# Fitting an antibody to the helical face of a chemotaxis protein

How do you grip a surface that is greasy in one place and charged right next door? That was the problem posed by our target, a methyl-accepting chemotaxis protein from Lactobacillaceae. Its helices presented methionines and isoleucines, which favor burial, among charged and polar side chains, which need water or a matching partner.

Here was the target sequence: MKKNLMMVYGQTLSRTIADTEDVQKDLEPYYTKLKTAMDADKLSDLSDADFADIQSEFQDGTDRYLSYNDKLKKLQAPARFMGKHQTLKHAYDTYANACQTMTDSLNVKEHTVDTKKFAQAEADQNEAMDRIIRLIQTIMSTNA

And here was the starting antibody Fv: VH: QVQLQQSDAELVKPGASVKISCKASGYFNGILLIHWVKQKPEQGLEWIGYIIVRSGSTKYNEKFKGKATLTADKSSSTAYMQLNSLTSEDSAVYFCKMIFSHYWGQGTTLTVSS VL: DIVMTQSQKFMSTSLGNRVSVTCKASQNVLFYVAWFQQKPGQSPKTLIYSVNLRKSGVPDRFTGSGSGTDFTLTINNVQSEDLAEYFCQQFYIDPQTFGGGTKLEIK

This is the structural model for those sequences.
Amino acid sequence: MKKNLMMVYGQTLSRTIADTEDVQKDLEPYYTKLKTAMDADKLSDLSDADFADIQSEFQDGTDRYLSYNDKLKKLQAPARFMGKHQTLKHAYDTYANACQTMTDSLNVKEHTVDTKKFAQAEADQNEAMDRIIRLIQTIMSTNA
Amino acid sequence: QVQLQQSDAELVKPGASVKISCKASGYFNGILLIHWVKQKPEQGLEWIGYIIVRSGSTKYNEKFKGKATLTADKSSSTAYMQLNSLTSEDSAVYFCKMIFSHYWGQGTTLTVSS
Amino acid sequence: DIVMTQSQKFMSTSLGNRVSVTCKASQNVLFYVAWFQQKPGQSPKTLIYSVNLRKSGVPDRFTGSGSGTDFTLTINNVQSEDLAEYFCQQFYIDPQTFGGGTKLEIK
């Protein structure tokens, strides 16, 4: 009984993290292209197609993160992890919503980025991800 | 496609130190917990430890404390492993990898030869 | 340290066959087991994590099973590209540890 709940819980977390890694992998080239242009003050050098592709991929990745967020919200945690699971849900919710905020900072029509909104979203993602990693390590790797 | 790019092979003398790098594709906002693994022919794989690139937090296999030092540069999304007081037993291929082994670096061959 | 034992160091098979690679943990690791494929001259590739969860992009002919101390990677309908070495890993209790590997040859 408890072993089945723990197995379902642990496997759902494992899949969520693996799927999150897949989104990071898929987004990396588009983030790098955008960030390089932003840092060089050369957003105007991106073609219409490049900018549209970046926004589209950011939105697709965000939608994937939001779906994983919904799965975590519905997931029943074993009693010994209920507190850690609540913290994990909050951290992931912050991460997924920050990814949406970063996506929303892009203006495809004008080839511009709300750089203040982008930077805050990036900081929020970083802080949330640090918490996610620590919680996952505690739940998955050190549960002796 | 995202890759973990490791530094080139090293040929060094006993007693020296070496620093191996592992660069994640520049996407710093994701999961960037880098594990280090040693592979010797006929001895298989050994876990060295991990580093969380953004915070610098580490954990070591006790066997490698004093031998390996893990550091990171968050601005370049690069993890480093320094190996000290090298002996022939340190000759191996060293891999970096992400959490749950989703990505592995290409490996860095270290040869310690007198 | 938890010892992961792959009792078969070498296995030989023919195309289309089913093979099972086994891994035994020296103590209970629940479901915290992963399986890796390493082709000659390449870095390892994750096939299975948490006993039976297939990594995206891995063919469904690779399946994992087991719990506790006994774990199995099953390869159905073996293909020529499956020529590789297969490792199990536990990640339940640090230090994380790997099995010694099973080399699969295809006749």

Nothing was measured in a lab: structures and outcomes alike were computed. I'll mark the antibody's heavy and light chains H: and L:, leave target residues unprefixed, and number each chain sequentially. Each design was made from, and compared with, the best so far, the working design.

## H:I31→F, L:Y32→F, L:L53→F

Swapping in these three phenylalanines left a weaker predicted binder. In CDR-H1, H:F31 kept the isoleucine's packing on E21, M129 and I133 and reached I17 and I132. L:F32 still lay against M140, and L:F53 against Q11 and R15. Elsewhere, H:Y103 left K25 and L:K55 lost its salt bridge to D22, so perhaps the added bulk disturbed the fit.

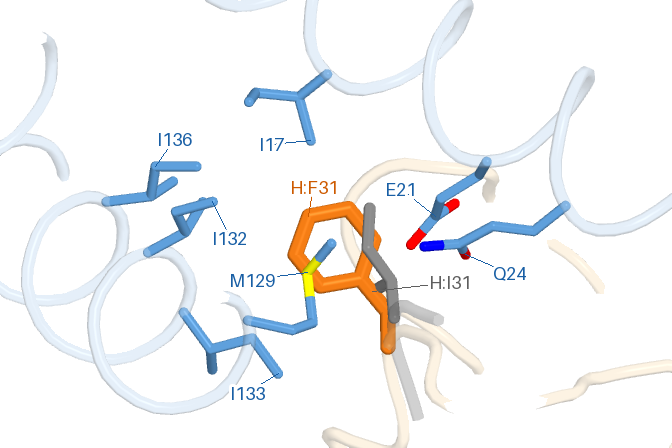
H:I31→F among I17, E21, M129 and I133, with the old side chain gray, the new one orange and target residues blue. These views use one predicted model apiece and draw its polar contacts as dashes; the text follows the consensus of the predictions, so the two can differ.

## H:Y103→E, L:Y49→I, L:S50→A

This design was predicted to be a weaker hit than the working design. H:Y103 in CDR-H3 had rested on K25, and the framework residue L:Y49 on S14, R15 and A18. Neither replacement held a steady contact, even with glutamate's charge complementing lysine's. L:A50 kept its backbone hydrogen bond to Q11 but had no hydroxyl for S14.

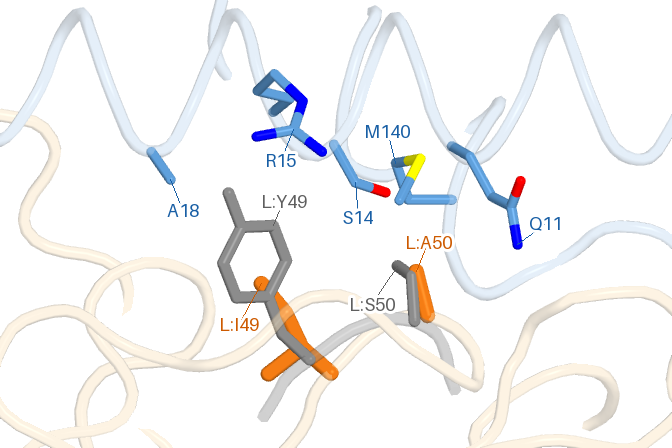
L:Y49→I and L:S50→A beside Q11, S14, R15 and A18.

## H:G26→P, H:F100→L, L:N52→F

Consider these three together: predicted affinity was lowered. H:P26 settled against E28, which glycine had only grazed. But in CDR-H3, H:F100 had spanned I17 and I136, and the smaller leucine reached only I17. In CDR-L2, L:F52 traded a hydrogen bond to Q11 for packing. Either loss could have contributed.

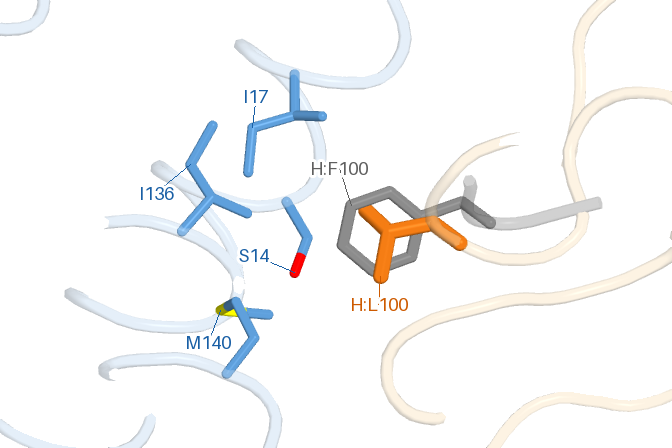
H:F100→L with S14, I17, I136 and M140.

## L:L30→Y, L:N52→S

The predicted consequence for complex formation was a gain, and this became the working design. In CDR-L1, tyrosine reached M6, where leucine had held no steady contact, while L:S52 preserved the hydrogen bond to Q11. L:F31 also picked up M140, and L:Y32 bonded to the I139 backbone. Better coverage of the methionines plausibly helped, despite the loss of the L:K55 salt bridge.

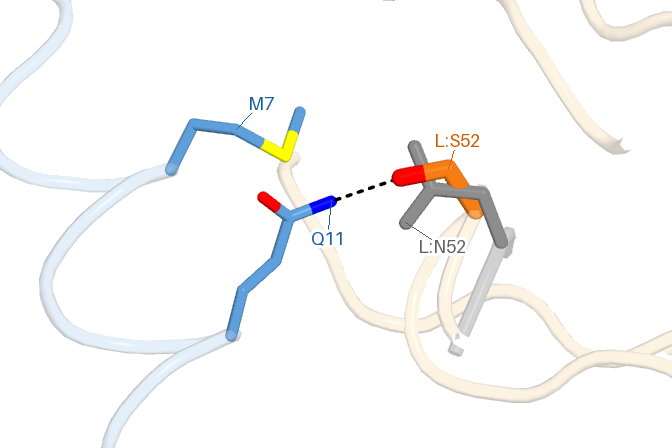
L:N52→S near M7 and Q11.

## H:Y27→V, H:F100→K, H:Y103→N

Following these substitutions, the antibody was expected to bind far less tightly. H:V27 gave up tyrosine's packing on Q24, and H:N103 lost the hydrogen bond to K25. H:K100 still touched I17 and M140, but not I136. It also brought a charge into a greasy patch, where shedding water was probably costly.

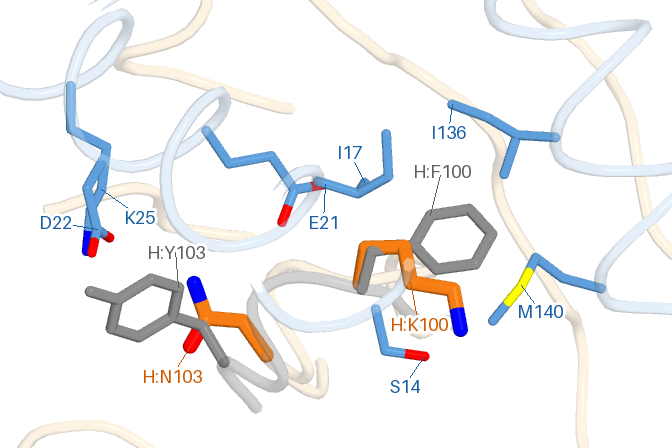
H:F100→K and H:Y103→N with I17, K25, I136 and M140.

## H:R54→H, L:F31→N

In predicted binding, this pair made the antibody far inferior to the working design. In CDR-H2, H:R54 had hydrogen-bonded to N126 and formed a salt bridge with D130; histidine, shorter and mostly neutral, hardly reached either. L:F31 had covered M6, M7, G10 and M140, whereas polar asparagine kept only M7 and G10.

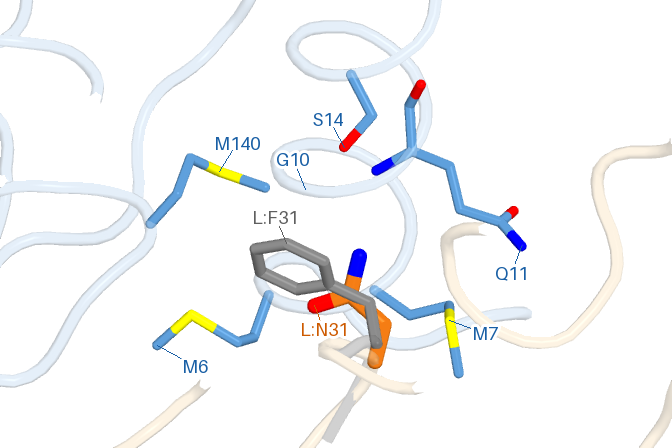
L:F31→N facing M6, M7, G10 and M140.

## H:F100→K, L:L53→S

Swapping in this pair left a far weaker predicted binder. The ring on I17, I136 and M140 was gone, as was the leucine on Q11 and R15. The complex could not be modelled reliably, so I can't describe new contacts. Lysine in the hydrophobic patch was again a suspect, though again it came with company.

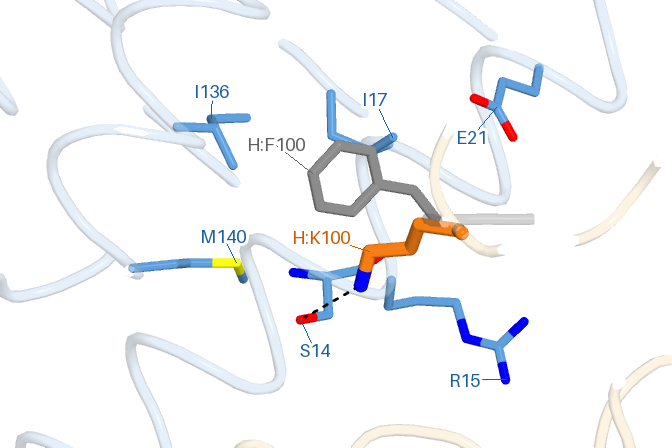
H:F100→K near I17, I136 and M140.

## L:Y32→F, L:Y49→G

Here the prediction was a far weaker hit. L:F32 stayed on M140 but, lacking the hydroxyl, lost the bond to the I139 backbone. L:G49 had no side chain to lay against S14 and A18, and L:F31 slipped off M140. Removing a whole ring may have cost the most, but the effects weren't separated.

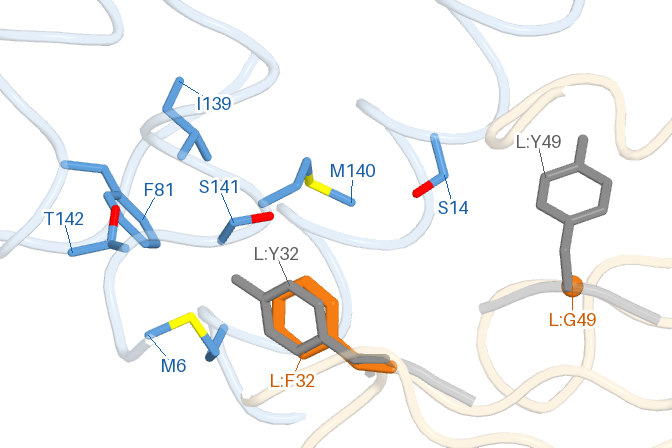
L:Y32→F and L:Y49→G with S14, I139 and M140.

## H:S101→E, L:F31→G

Take these two: computed affinity fell sharply. H:S101 in CDR-H3 had hydrogen-bonded to E21 through both backbone and side chain. Glutamate made no steady contact, plausibly because like charges repel. Meanwhile, L:G31 abandoned the methionine patch, merely brushing M7.

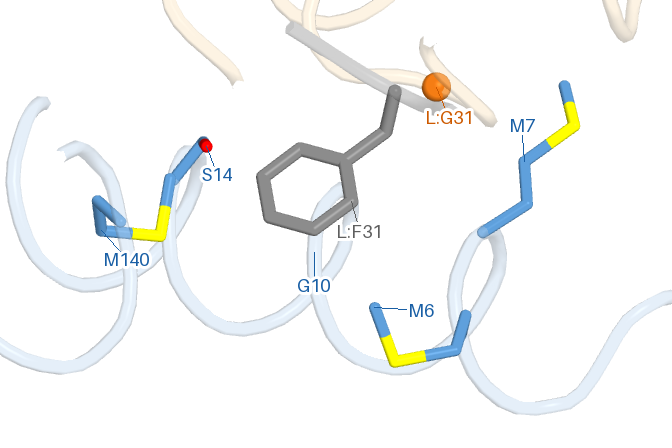
L:F31→G opposite M6, M7, G10 and M140.

## H:S57→E, L:Y30→S, L:Y32→G

For complex formation, the prediction was a gain, and all three were carried forward. In CDR-H2, serine had made no steady contact, but H:E57 packed against R134 and formed a salt bridge. Its neighbor H:R54 added packing on D130. L:S30 nearly let go of M6, and L:G32 released I139 and M140. So both tyrosines were dispensable here, and the new charge pair was the likeliest source of improvement.

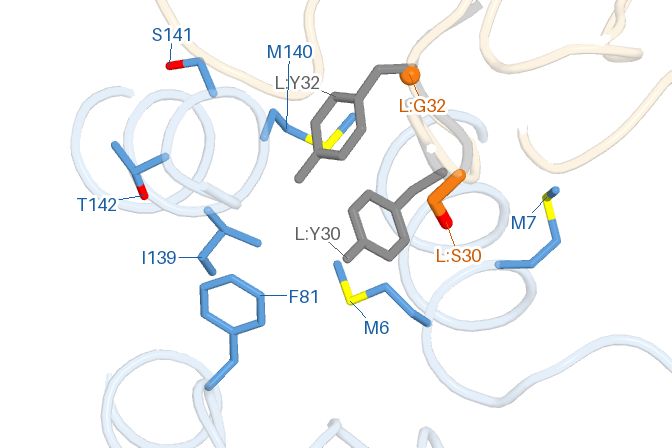
L:Y32→G and L:Y30→S near M6, I139 and M140.

## H:S101→E, L:F31→V, L:I93→V

After these substitutions, the antibody was expected to bind less tightly. Glutamate again lost serine's backbone bond and packing with E21. L:V31 retained M7, G10 and M140 but missed M6, suggesting that size mattered as well as greasiness. In CDR-L3, valine only skimmed the target's tail, much as L:I93 had.

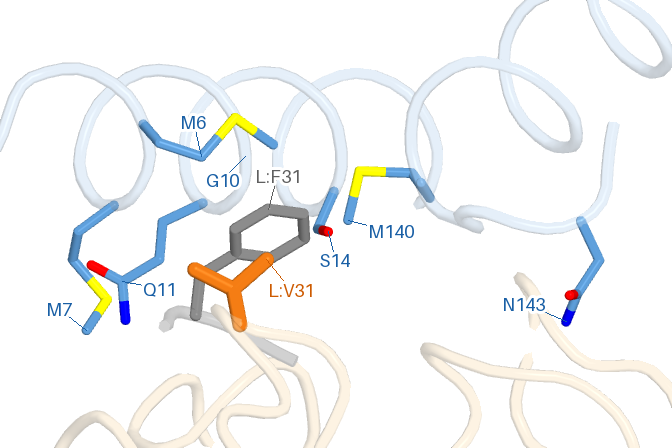
L:F31→V with M6, M7, G10 and M140.

## H:F28→N, H:Y50→N, L:D94→L

As a binder, this design was predicted to be superior, and it became the working design. H:N50 replaced packing on Q137 with a hydrogen bond, amide to amide. Aspartate had scarcely met S141, but L:L94 packed there and made a backbone-to-backbone bond with T142. H:N28 surrendered the ring's packing on Q24, L27, E28 and Y31, yet H:I99 gained contacts with I17 and E21, and H:K59 with Q137. The antibody may have settled into a better seat.

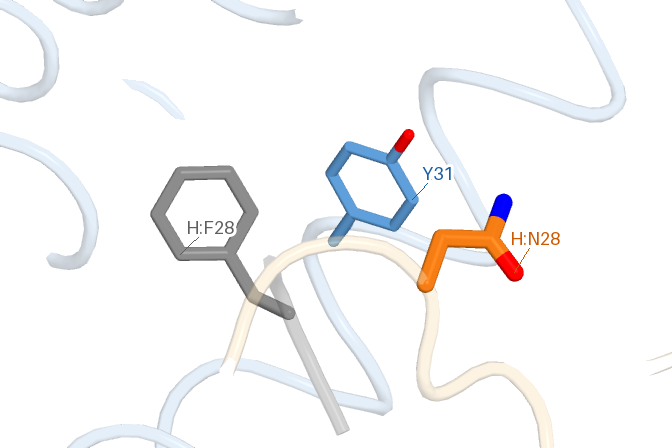
H:F28→N near Y31, with the old binder laid onto the new pose.

## H:N29→H, H:G30→K, L:Y92→P

Bringing in these three left a weaker predicted binder. H:K30 reached widely, packing on Q24, Y95 and M129 and hydrogen-bonding to Q125 and N126. But H:H29 lost asparagine's bonds to Y95 and Q125. L:P92 kept M140 but lost the backbone bond to T142; proline has no amide hydrogen and restricts a loop's shape. The lysine's new contacts apparently couldn't compensate.

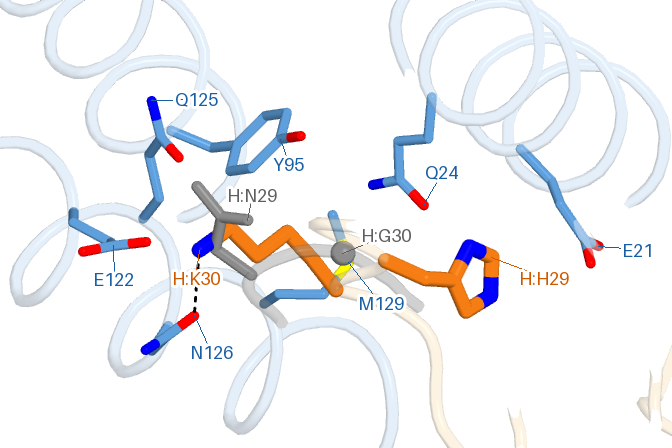
H:G30→K and H:N29→H among Q24, Y95, Q125, N126 and M129.

## H:I31→P, L:F31→L, L:Y49→L

This combination was a far weaker hit in the prediction. H:P31 kept M129 but lost T20 and the backbone bond to Q24. L:L31 missed M140, and L:L49 no longer held S14, R15 or A18. At both light-chain positions, leucine seemed a poor stand-in for a broad, flat ring.

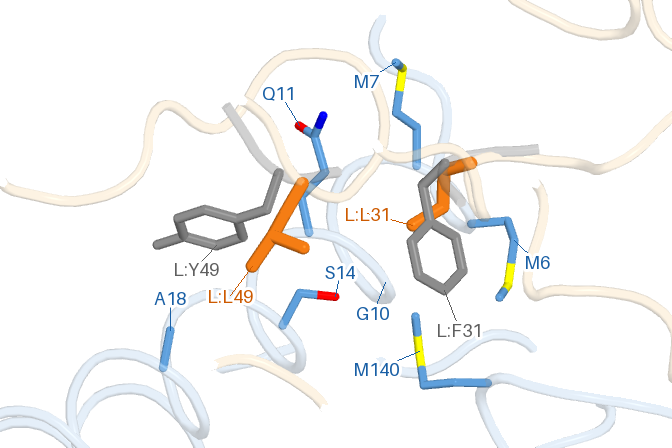
L:F31→L and L:Y49→L with M6, M7, S14, A18 and M140.

## H:K59→P, H:Y103→W, L:L94→F

Consider this trio: modelled affinity was lowered. H:P59 lost lysine's packing on Q137, while H:W103 stayed on K25. L:F94 kept the T142 backbone bond but packed on N143 instead of S141. Further away, H:Y27 left Q24 and H:N29 lost its bond to Y95, hinting at a wider shift.

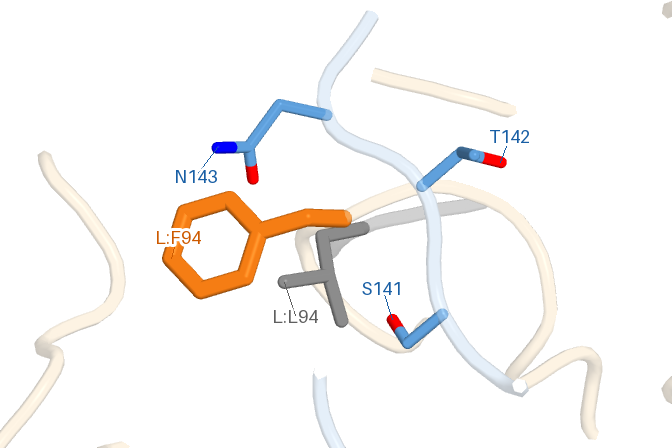
L:L94→F beside S141, T142 and N143.

## H:Y103→H, L:L53→V, L:Y92→L

The predicted result for complex formation was a loss. H:H103 hardly reached K25, and L:L92 kept M140 and the backbone bond but stopped packing on T142. L:V53 retained leucine's partners, Q11 and R15. Elsewhere, H:I99 left I17 and L:S56 lost its bond to D22. Several small losses may have added up.

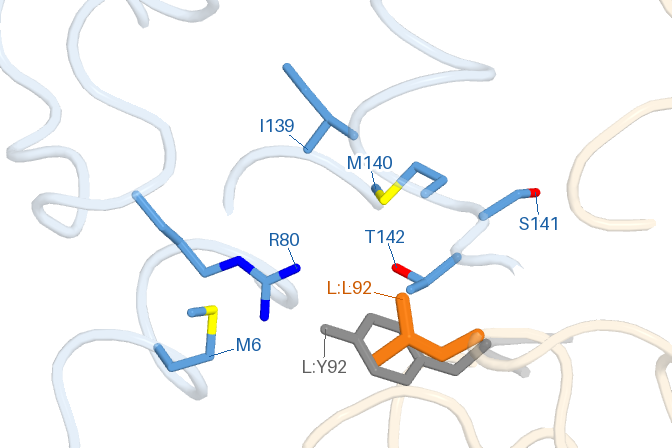
L:Y92→L near M140, S141 and T142.

## What this target asked for

The best design overall was the one that introduced H:F28→N, H:Y50→N and L:D94→L, on top of H:S57→E, L:L30→S, L:Y32→G and L:N52→S. Its interface was modelled with confidence, and it was predicted to bind far better than the start.

Its sequence was: VH: QVQLQQSDAELVKPGASVKISCKASGYNNGILLIHWVKQKPEQGLEWIGNIIVRSGETKYNEKFKGKATLTADKSSSTAYMQLNSLTSEDSAVYFCKMIFSHYWGQGTTLTVSS VL: DIVMTQSQKFMSTSLGNRVSVTCKASQNVSFGVAWFQQKPGQSPKTLIYSVSLRKSGVPDRFTGSGSGTDFTLTINNVQSEDLAEYFCQQFYILPQTFGGGTKLEIK

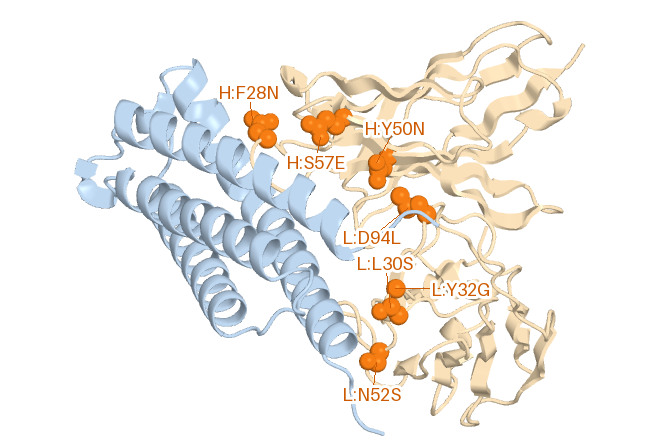
The whole final complex, with the target pale blue, the binder pale orange and side chains that differ from the start as orange spheres.

So what should you take home? Substitutions always came in groups, so each lesson is an inference. The predictions favored aromatic rings at H:F100 over I17 and M140, at L:F31 over the methionines, and at L:Y49 along S14, R15 and A18. They also favored keeping H:Y103 on K25 and L:L53 on Q11 and R15.

Around those rings, they favored matched partners: positive H:R54 for D130, negative H:E57 for R134, amides at H:N29 and H:N50 for Q125 and Q137, and serines at L:S50 and L:S52 for S14 and Q11. At the target's tail, L:Y92 and L:L94 combined packing with backbone bonds to T142.

They disfavored lysine in the hydrophobic patch, glutamate facing E21, prolines where backbone bonds were needed, and shrinking those key rings. Yet three other rings were shed in designs predicted to improve, so a side chain's fit to its own patch seemed to matter more than sheer bulk.